The target was a DUF1876 domain-containing protein from Streptosporangiales, possibly a single domain of a longer chain. Its site ran along one face of a helix and onto the neighbouring strands.

Target sequence: MEYKQWNVQIWISEDDDDAVTTATAVLFTPDGKRHESVAHARRNPDDRPVPGIGDELAAGRALSDLASKLIEDGAQDVAQLASPA

Starting minibinder, 72 residues: SEEAEAYKQQLIEKRKELVNYLQLMIKIGGSYAKQIARQLRVLIKETDDELFYLYGYTPTEEELEEVEQEEQ

A model of the two together, with the target as the first chain:
Amino acid sequence: MEYKQWNVQIWISEDDDDAVTTATAVLFTPDGKRHESVAHARRNPDDRPVPGIGDELAAGRALSDLASKLIEDGAQDVAQLASPA
Amino acid sequence: SEEAEAYKQQLIEKRKELVNYLQLMIKIGGSYAKQIARQLRVLIKETDDELFYLYGYTPTEEELEEVEQEEQ
């Protein structure tokens, strides 16, 4: 039996001047980095800042984008096997 | 705003890329291609839902036809 471990790290940056939270999700495999995605969440400047909501939105969006990239990798790999040229 | 319009265009381009892969998986066929096609259809629907929720955008008839094909 073989198992593999993949790691996802999420880096979060908040810019209070623009009310923007940025999340970067990076997938690491033991053999190398596969994917990085960057996503943002903006608070309406008229809204009261609520701690953590921007983080959750930005991180969630970054993770969703990363999942899409993995599925696209699968599609690309299947296509390569069917038509190697 | 410029940021909102840019994000809307990113979603439209993401949808096009997903559909291109979906059509390729349908053409190839087989176990993995069918499994990936199912996930691609989920991603396309999520993208369409987000376009509608954020921008009131609905797929054109051409865009709907692009995803109606079935693998046998």
């Amino acid at each position: 039996m073989e198992y593999k471990q993949w790691n996802v790290q999420i880096w979060i940056s908040e810019d209070d001047d623009d009310a923007v939270t940025t999340a970067t999700a990076v997938l690491f495999t033991p053999d190398g980095k596969r994917h990085e995605s960057v996503a943002h969440a903006r608070r309406n400047p008229d809204d009261r800042p609520v701690p953590g909501i921007g983080d959750e939105l930005a991180a969630g969006r970054a993770l969703s984008d990363l999942a899409s990239k993995l599925i696209e990798d699968g599609a690309q790999d299947v296509a390569q096997l069917a038509s190697p040229a | 705003s410029e940021e909102a319009e840019a994000y809307k265009q990113q979603l439209i381009e993401k949808r096009k890329e997903l559909v291109n892969y979906l059509q390729l998986m349908i053409k190839i066929g087989g176990s993995y291609a069918k499994q990936i096609a199912r996930q691609l259809r989920v991603l396309i629907k999520e993208t369409d839902d987000e376009l509608f929720y954020l921008y009131g955008y609905t797929p054109t008839e051409e865009e709907l036809e692009e995803v109606e094909q079935e693998e046998q």

The target helix carried polar and charged side chains at R61, S64, D65, S68 and E72, and a largely nonpolar surface at I71, G74, A75, V78, A79 and A82. The strands supplied V20, H40 and R42. All structures and outcomes came from computing and comparing model complexes, not from measurement.

The first candidate combined Y21→R and Q23→N in the binder's first helix and was less likely to bind than the start, by the model. It traded an aromatic ring for a positive charge and shortened an amide. Neither design could be placed reliably on the target, so contacts offered no explanation. The start remained the working design.

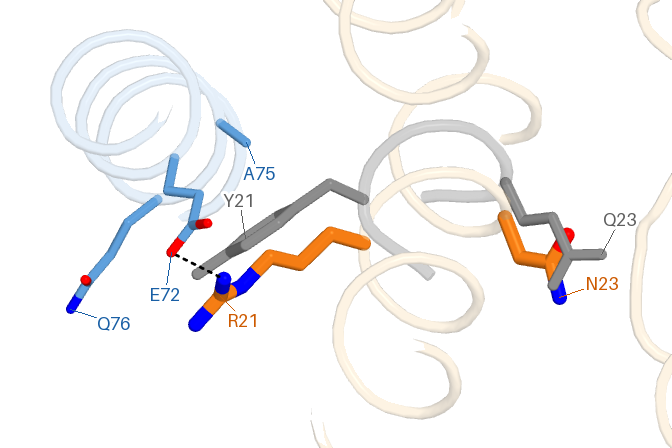
Y21→R and Q23→N near target E72, A75 and Q76, with old side chains gray, new ones orange and target residues blue. These views use one predicted model apiece and draw its polar contacts as dashes; the text goes by what most predictions agree on, which may be fewer bonds.

E17→R in the first helix and L54→D in the second made predicted binding far more likely. The binder now had a defined pose, with salt bridges from R17 to target E72 and from D54 to target R61. Matching opposite charges plausibly helped orient it, though neither mutation could be credited alone. Both were carried forward.

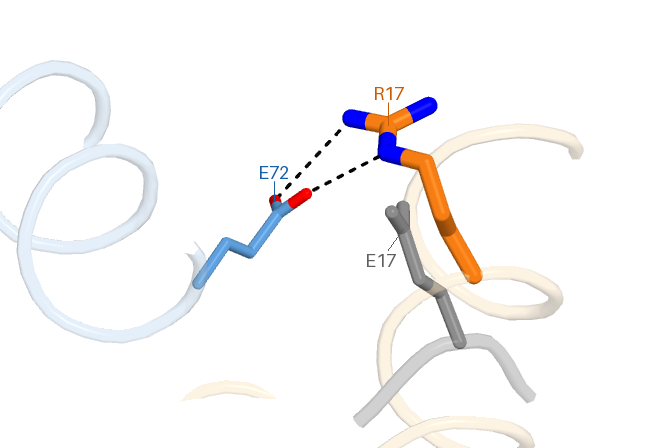
E17→R beside target E72.

With M25→L in the first helix and I36→Y in the second, the model found binding far less likely. L25 lay against target A75 and V78 as methionine had, while Y36 kept isoleucine's contacts with target G74, A75 and V78 and added I71. Elsewhere, binder I28, E46 and D54 lost their respective interactions with target V78, S64 and R61. The bulky ring may have shifted the binder, but leucine could also have contributed.

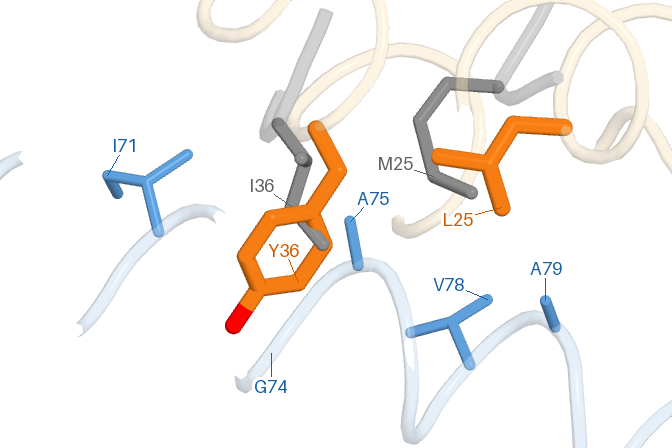
I36→Y and M25→L with target I71, G74, A75, V78 and A79.

Pairing L40→I in the second helix with Q69→E in a loop left the modelled likelihood of binding about the same. Leucine had rested on target I71, which isoleucine only grazed, and position 69 had no lasting contact in either form. A little looser packing seemed tolerable here. Neither mutation was kept.

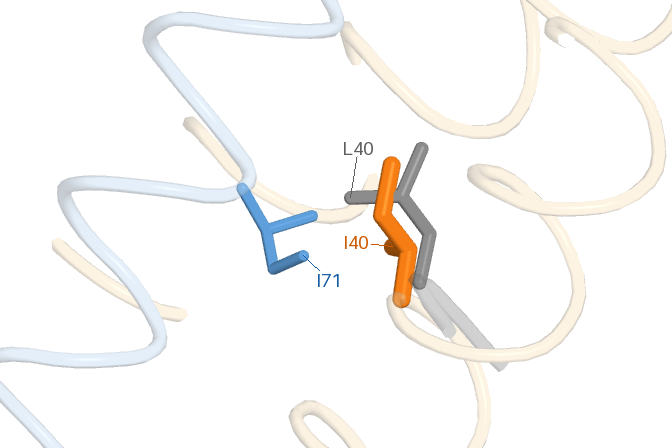
L40→I beside target I71.

K14→S, alone in the first helix, gave a candidate far less likely to bind, by the model. Lysine had formed a salt bridge with target D65, whereas the short, neutral serine merely brushed target E72. Binder E46 also lost its hydrogen bond to target S64. Position 14 apparently needed reach and positive charge, and lysine stayed.

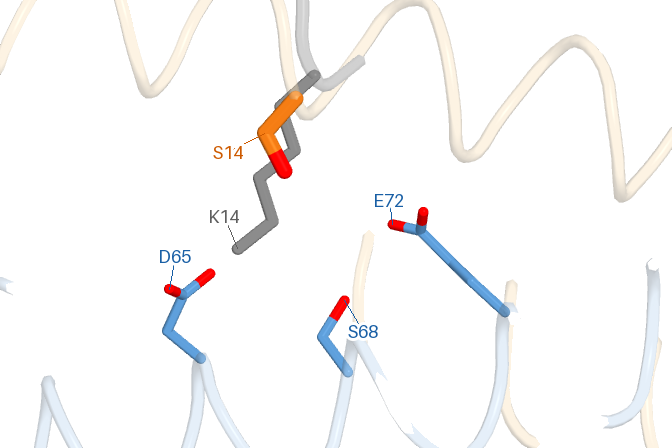
K14→S with target D65, S68 and E72.

Next came M25→F and, in the second helix, L43→Q, which made binding far less likely in the prediction. M25 had covered target A75 and V78, and L43 target S68 and I71, but the candidate had no dependable pose. Either a rigid ring or a polar amide could have disturbed that close packing.

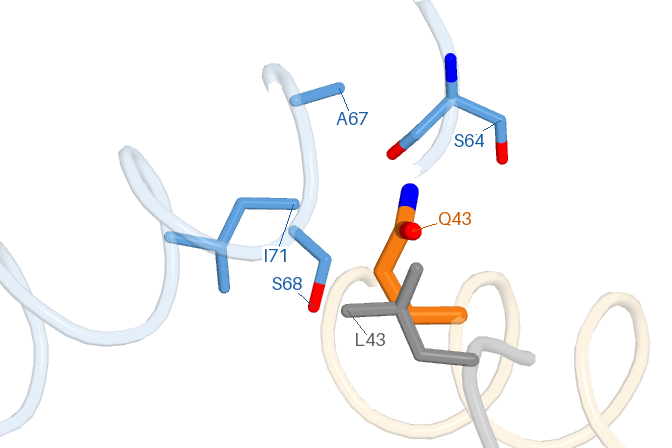
L43→Q with target S64, A67, S68 and I71.

The model judged a candidate with E46→Q, in the second helix, about as likely to bind as the working design. Glutamate's hydrogen bond to target S64 gave way to a faint contact, suggesting that neither the bond nor the charge contributed much overall. The mutation was not adopted.

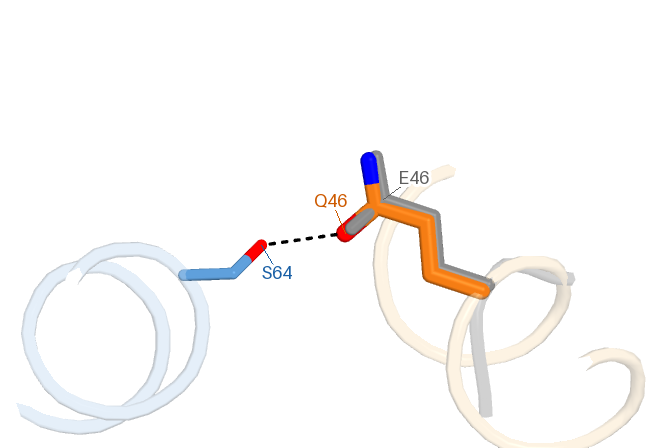
E46→Q beside target S64.

Y21→L and M25→I, a turn apart in the first helix, left the binder far less likely to bind, by the model. Tyrosine had spread across target E72, A75 and Q76, next to methionine's patch, and no reliable placement remained afterwards. Isoleucine branches close to the backbone and may have fitted poorly where flexible methionine sat, though the two effects were not separated.

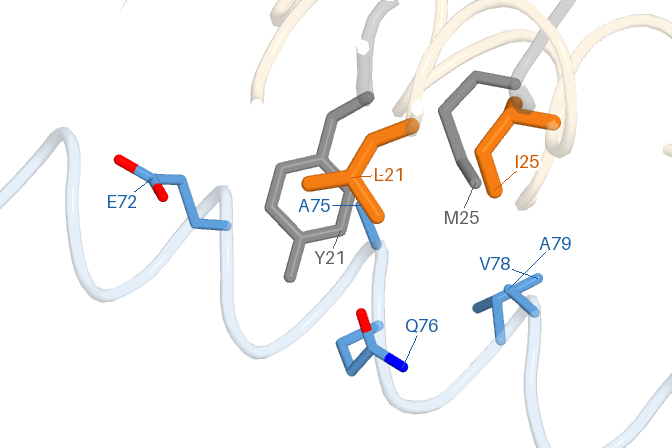
Y21→L and M25→I with target E72, A75, Q76, V78 and A79.

When M25→A accompanied D54→L, predicted binding became far less likely. Alanine removed most of the side chain that had met target A75 and V78, and leucine removed the charge that had paired with target R61. Either loss might explain why the pose became uncertain.

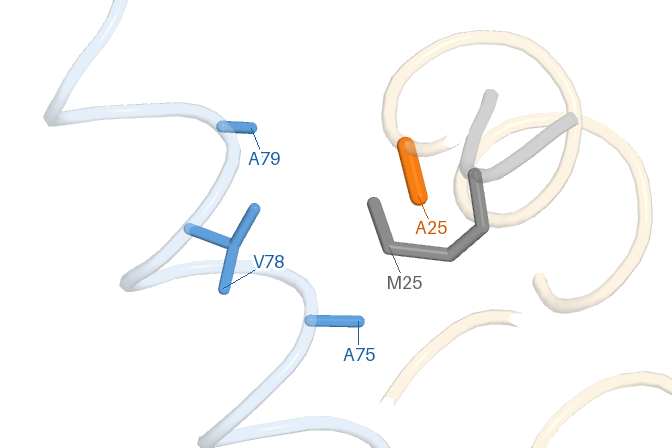
M25→A with target A75, V78 and A79.

Y7→W, early in the first helix, made the candidate more likely to bind, by the model. Tyrosine had only skimmed target V38 and A39. Tryptophan settled against V20 and H40 on the target's strands and hydrogen-bonded to H40, while binder D54 gained a backbone hydrogen bond with target R42. The larger ring system probably reached surface that tyrosine could not. W7 joined the working design.

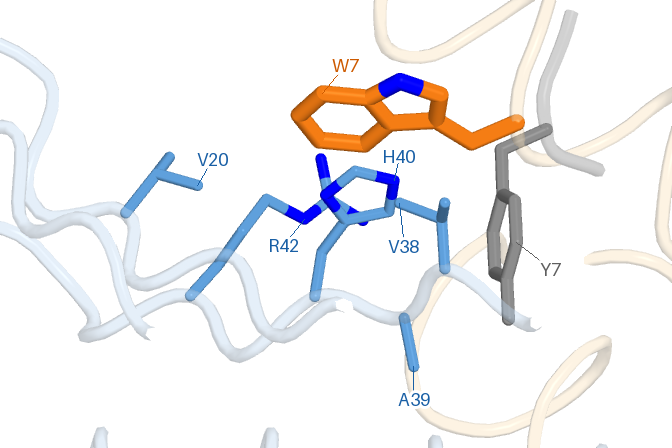
Y7→W with target V20, V38, A39, H40 and R42.

A candidate carrying M25→R and, in the second helix, Y55→F was computed to be far less likely to bind. M25 had lain on target A75 and V78, and Y55 on target R42, but their replacements could not be placed with confidence. Burying a charge on a nonpolar patch is usually costly, although the missing tyrosine hydroxyl may also have mattered.

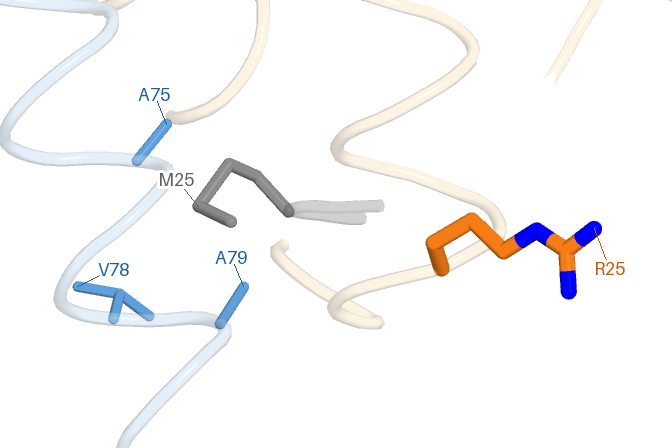
M25→R laid onto the earlier design's pose, with target A75, V78 and A79.

Y21→T together with E46→L made binding more likely, according to the model. Threonine gave up tyrosine's packing on target A75 and Q76 and its hydrogen bond to Q76, but stayed against target E72 and hydrogen-bonded to it. Leucine hardly met target S64, glutamate's former hydrogen-bond partner. Binder K14 gained packing on target D65, while binder R17 lost its salt bridge to target E72 and binder L24 its contact with target A79. These mixed changes did not clearly explain the gain. Both mutations entered the working design.

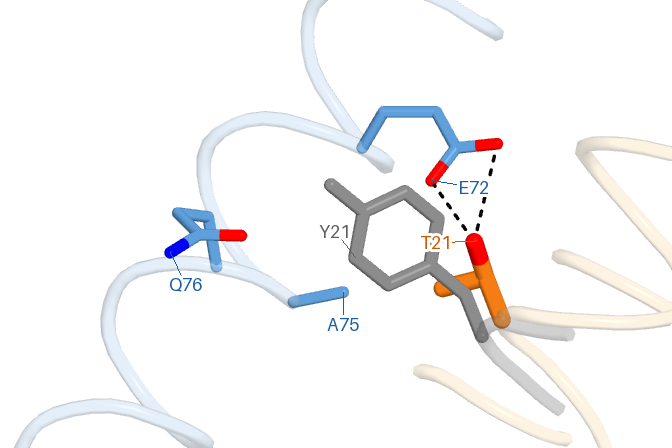
Y21→T with target E72, A75 and Q76.

After Y55→E alone, the binder was predicted to be less likely to bind. Tyrosine had leaned on target R42, which glutamate scarcely reached despite its opposite charge. A broad ring seemed to suit this arginine better than an acid did, and Y55 was retained.

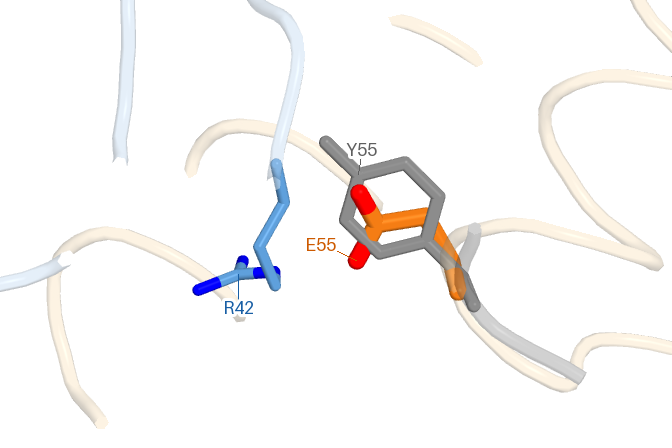
Y55→E beside target R42.

The model rated K14→H with M25→Y far less likely to bind. Lysine had packed against target D65 and formed a salt bridge with it, methionine had met target A75 and V78, and the new pose was unresolved. Histidine, shorter and mostly neutral, was probably a poor partner for aspartate, and tyrosine may have crowded the nonpolar patch.

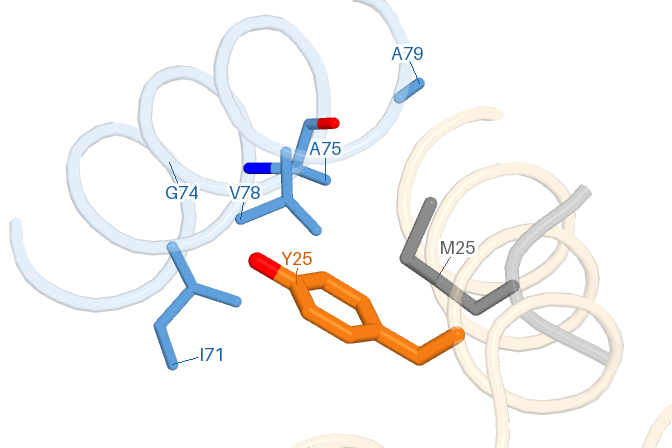
M25→Y with target I71, G74, A75, V78 and A79.

M25→Y appeared again with E50→L in the second helix, and modelled binding was far less likely. Besides replacing methionine, this removed an acidic side chain that had lain against the target's positive R61. No trustworthy pose emerged. Two similar results cast suspicion on Y25 without isolating it.

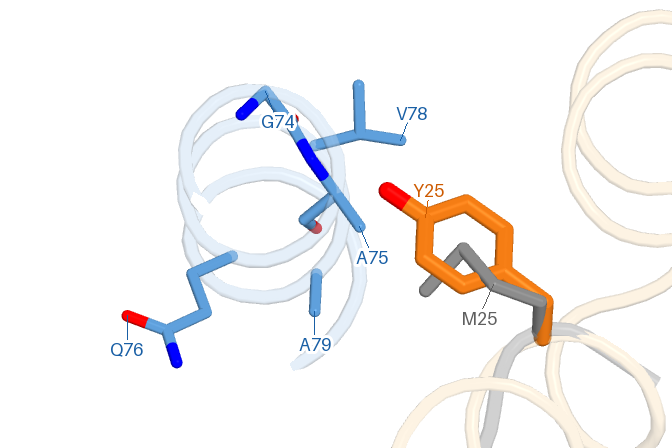
M25→Y with target G74, A75, Q76, V78 and A79.

R17→Q plus L43→V yielded a candidate less likely to bind, by the model. Position 17 only grazed target E72 before and after, while valine kept leucine's contact with target S68 but lost I71. Binder E3 no longer sat near the like-charged target D18, yet any relief was evidently outweighed, perhaps by the lost packing or arginine's missing charge. Neither mutation was kept.

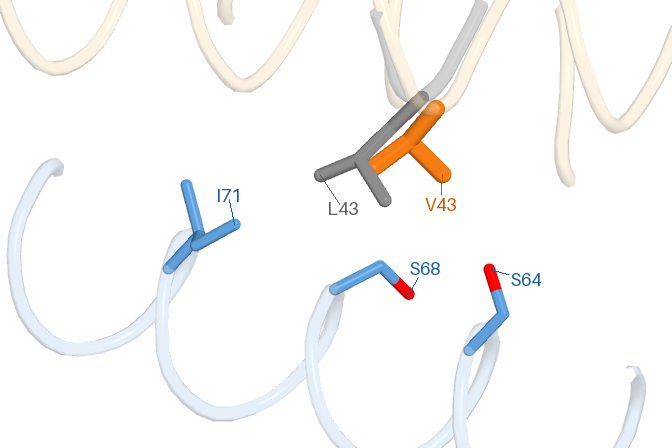
L43→V with target S64, S68 and I71.

The best design in the series carried Y7→W, E17→R, Y21→T, E46→L and L54→D, and by the model it was far more likely to bind than the start.

Final sequence: SEEAEAWKQQLIEKRKRLVNTLQLMIKIGGSYAKQIARQLRVLIKLTDDELFYDYGYTPTEEELEEVEQEEQ

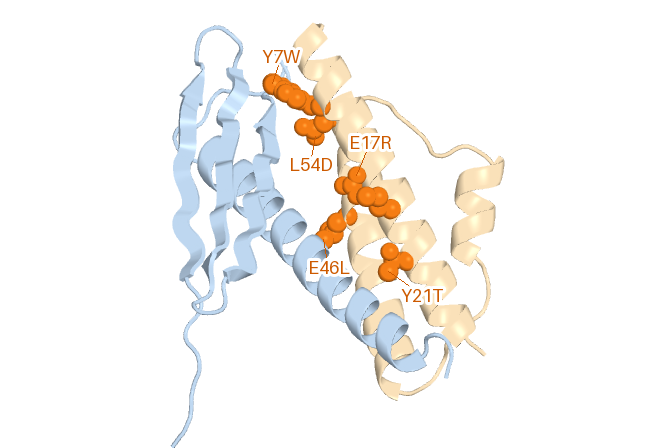
The whole final complex, with the target pale blue, the binder pale orange and side chains that differ from the start as orange spheres.

The predictions favored a binder that covered the target helix's nonpolar surface with aliphatic side chains: M25, I28 and I36 around target V78, and L40 and L43 on target I71. They also favored complementary charges, with binder K14 facing target D65 and binder E50 and D54 facing target R61. On the strands they preferred aromatic rings, with binder W7 on target V20 and H40 and binder Y55 on target R42. Threonine at binder position 21, hydrogen-bonded to target E72, was favored together with leucine at 46.

Single mutations gave the clearest support for W7, K14 and Y55. Every replacement of M25 fared far worse in the model, though always alongside another mutation. The changes to avoid in the binder, on these predictions, were replacing that methionine, adding bulk at 36, placing a shorter or polar residue at 43, removing the charge at 14 or 54, and exchanging the ring at 55 for an acid.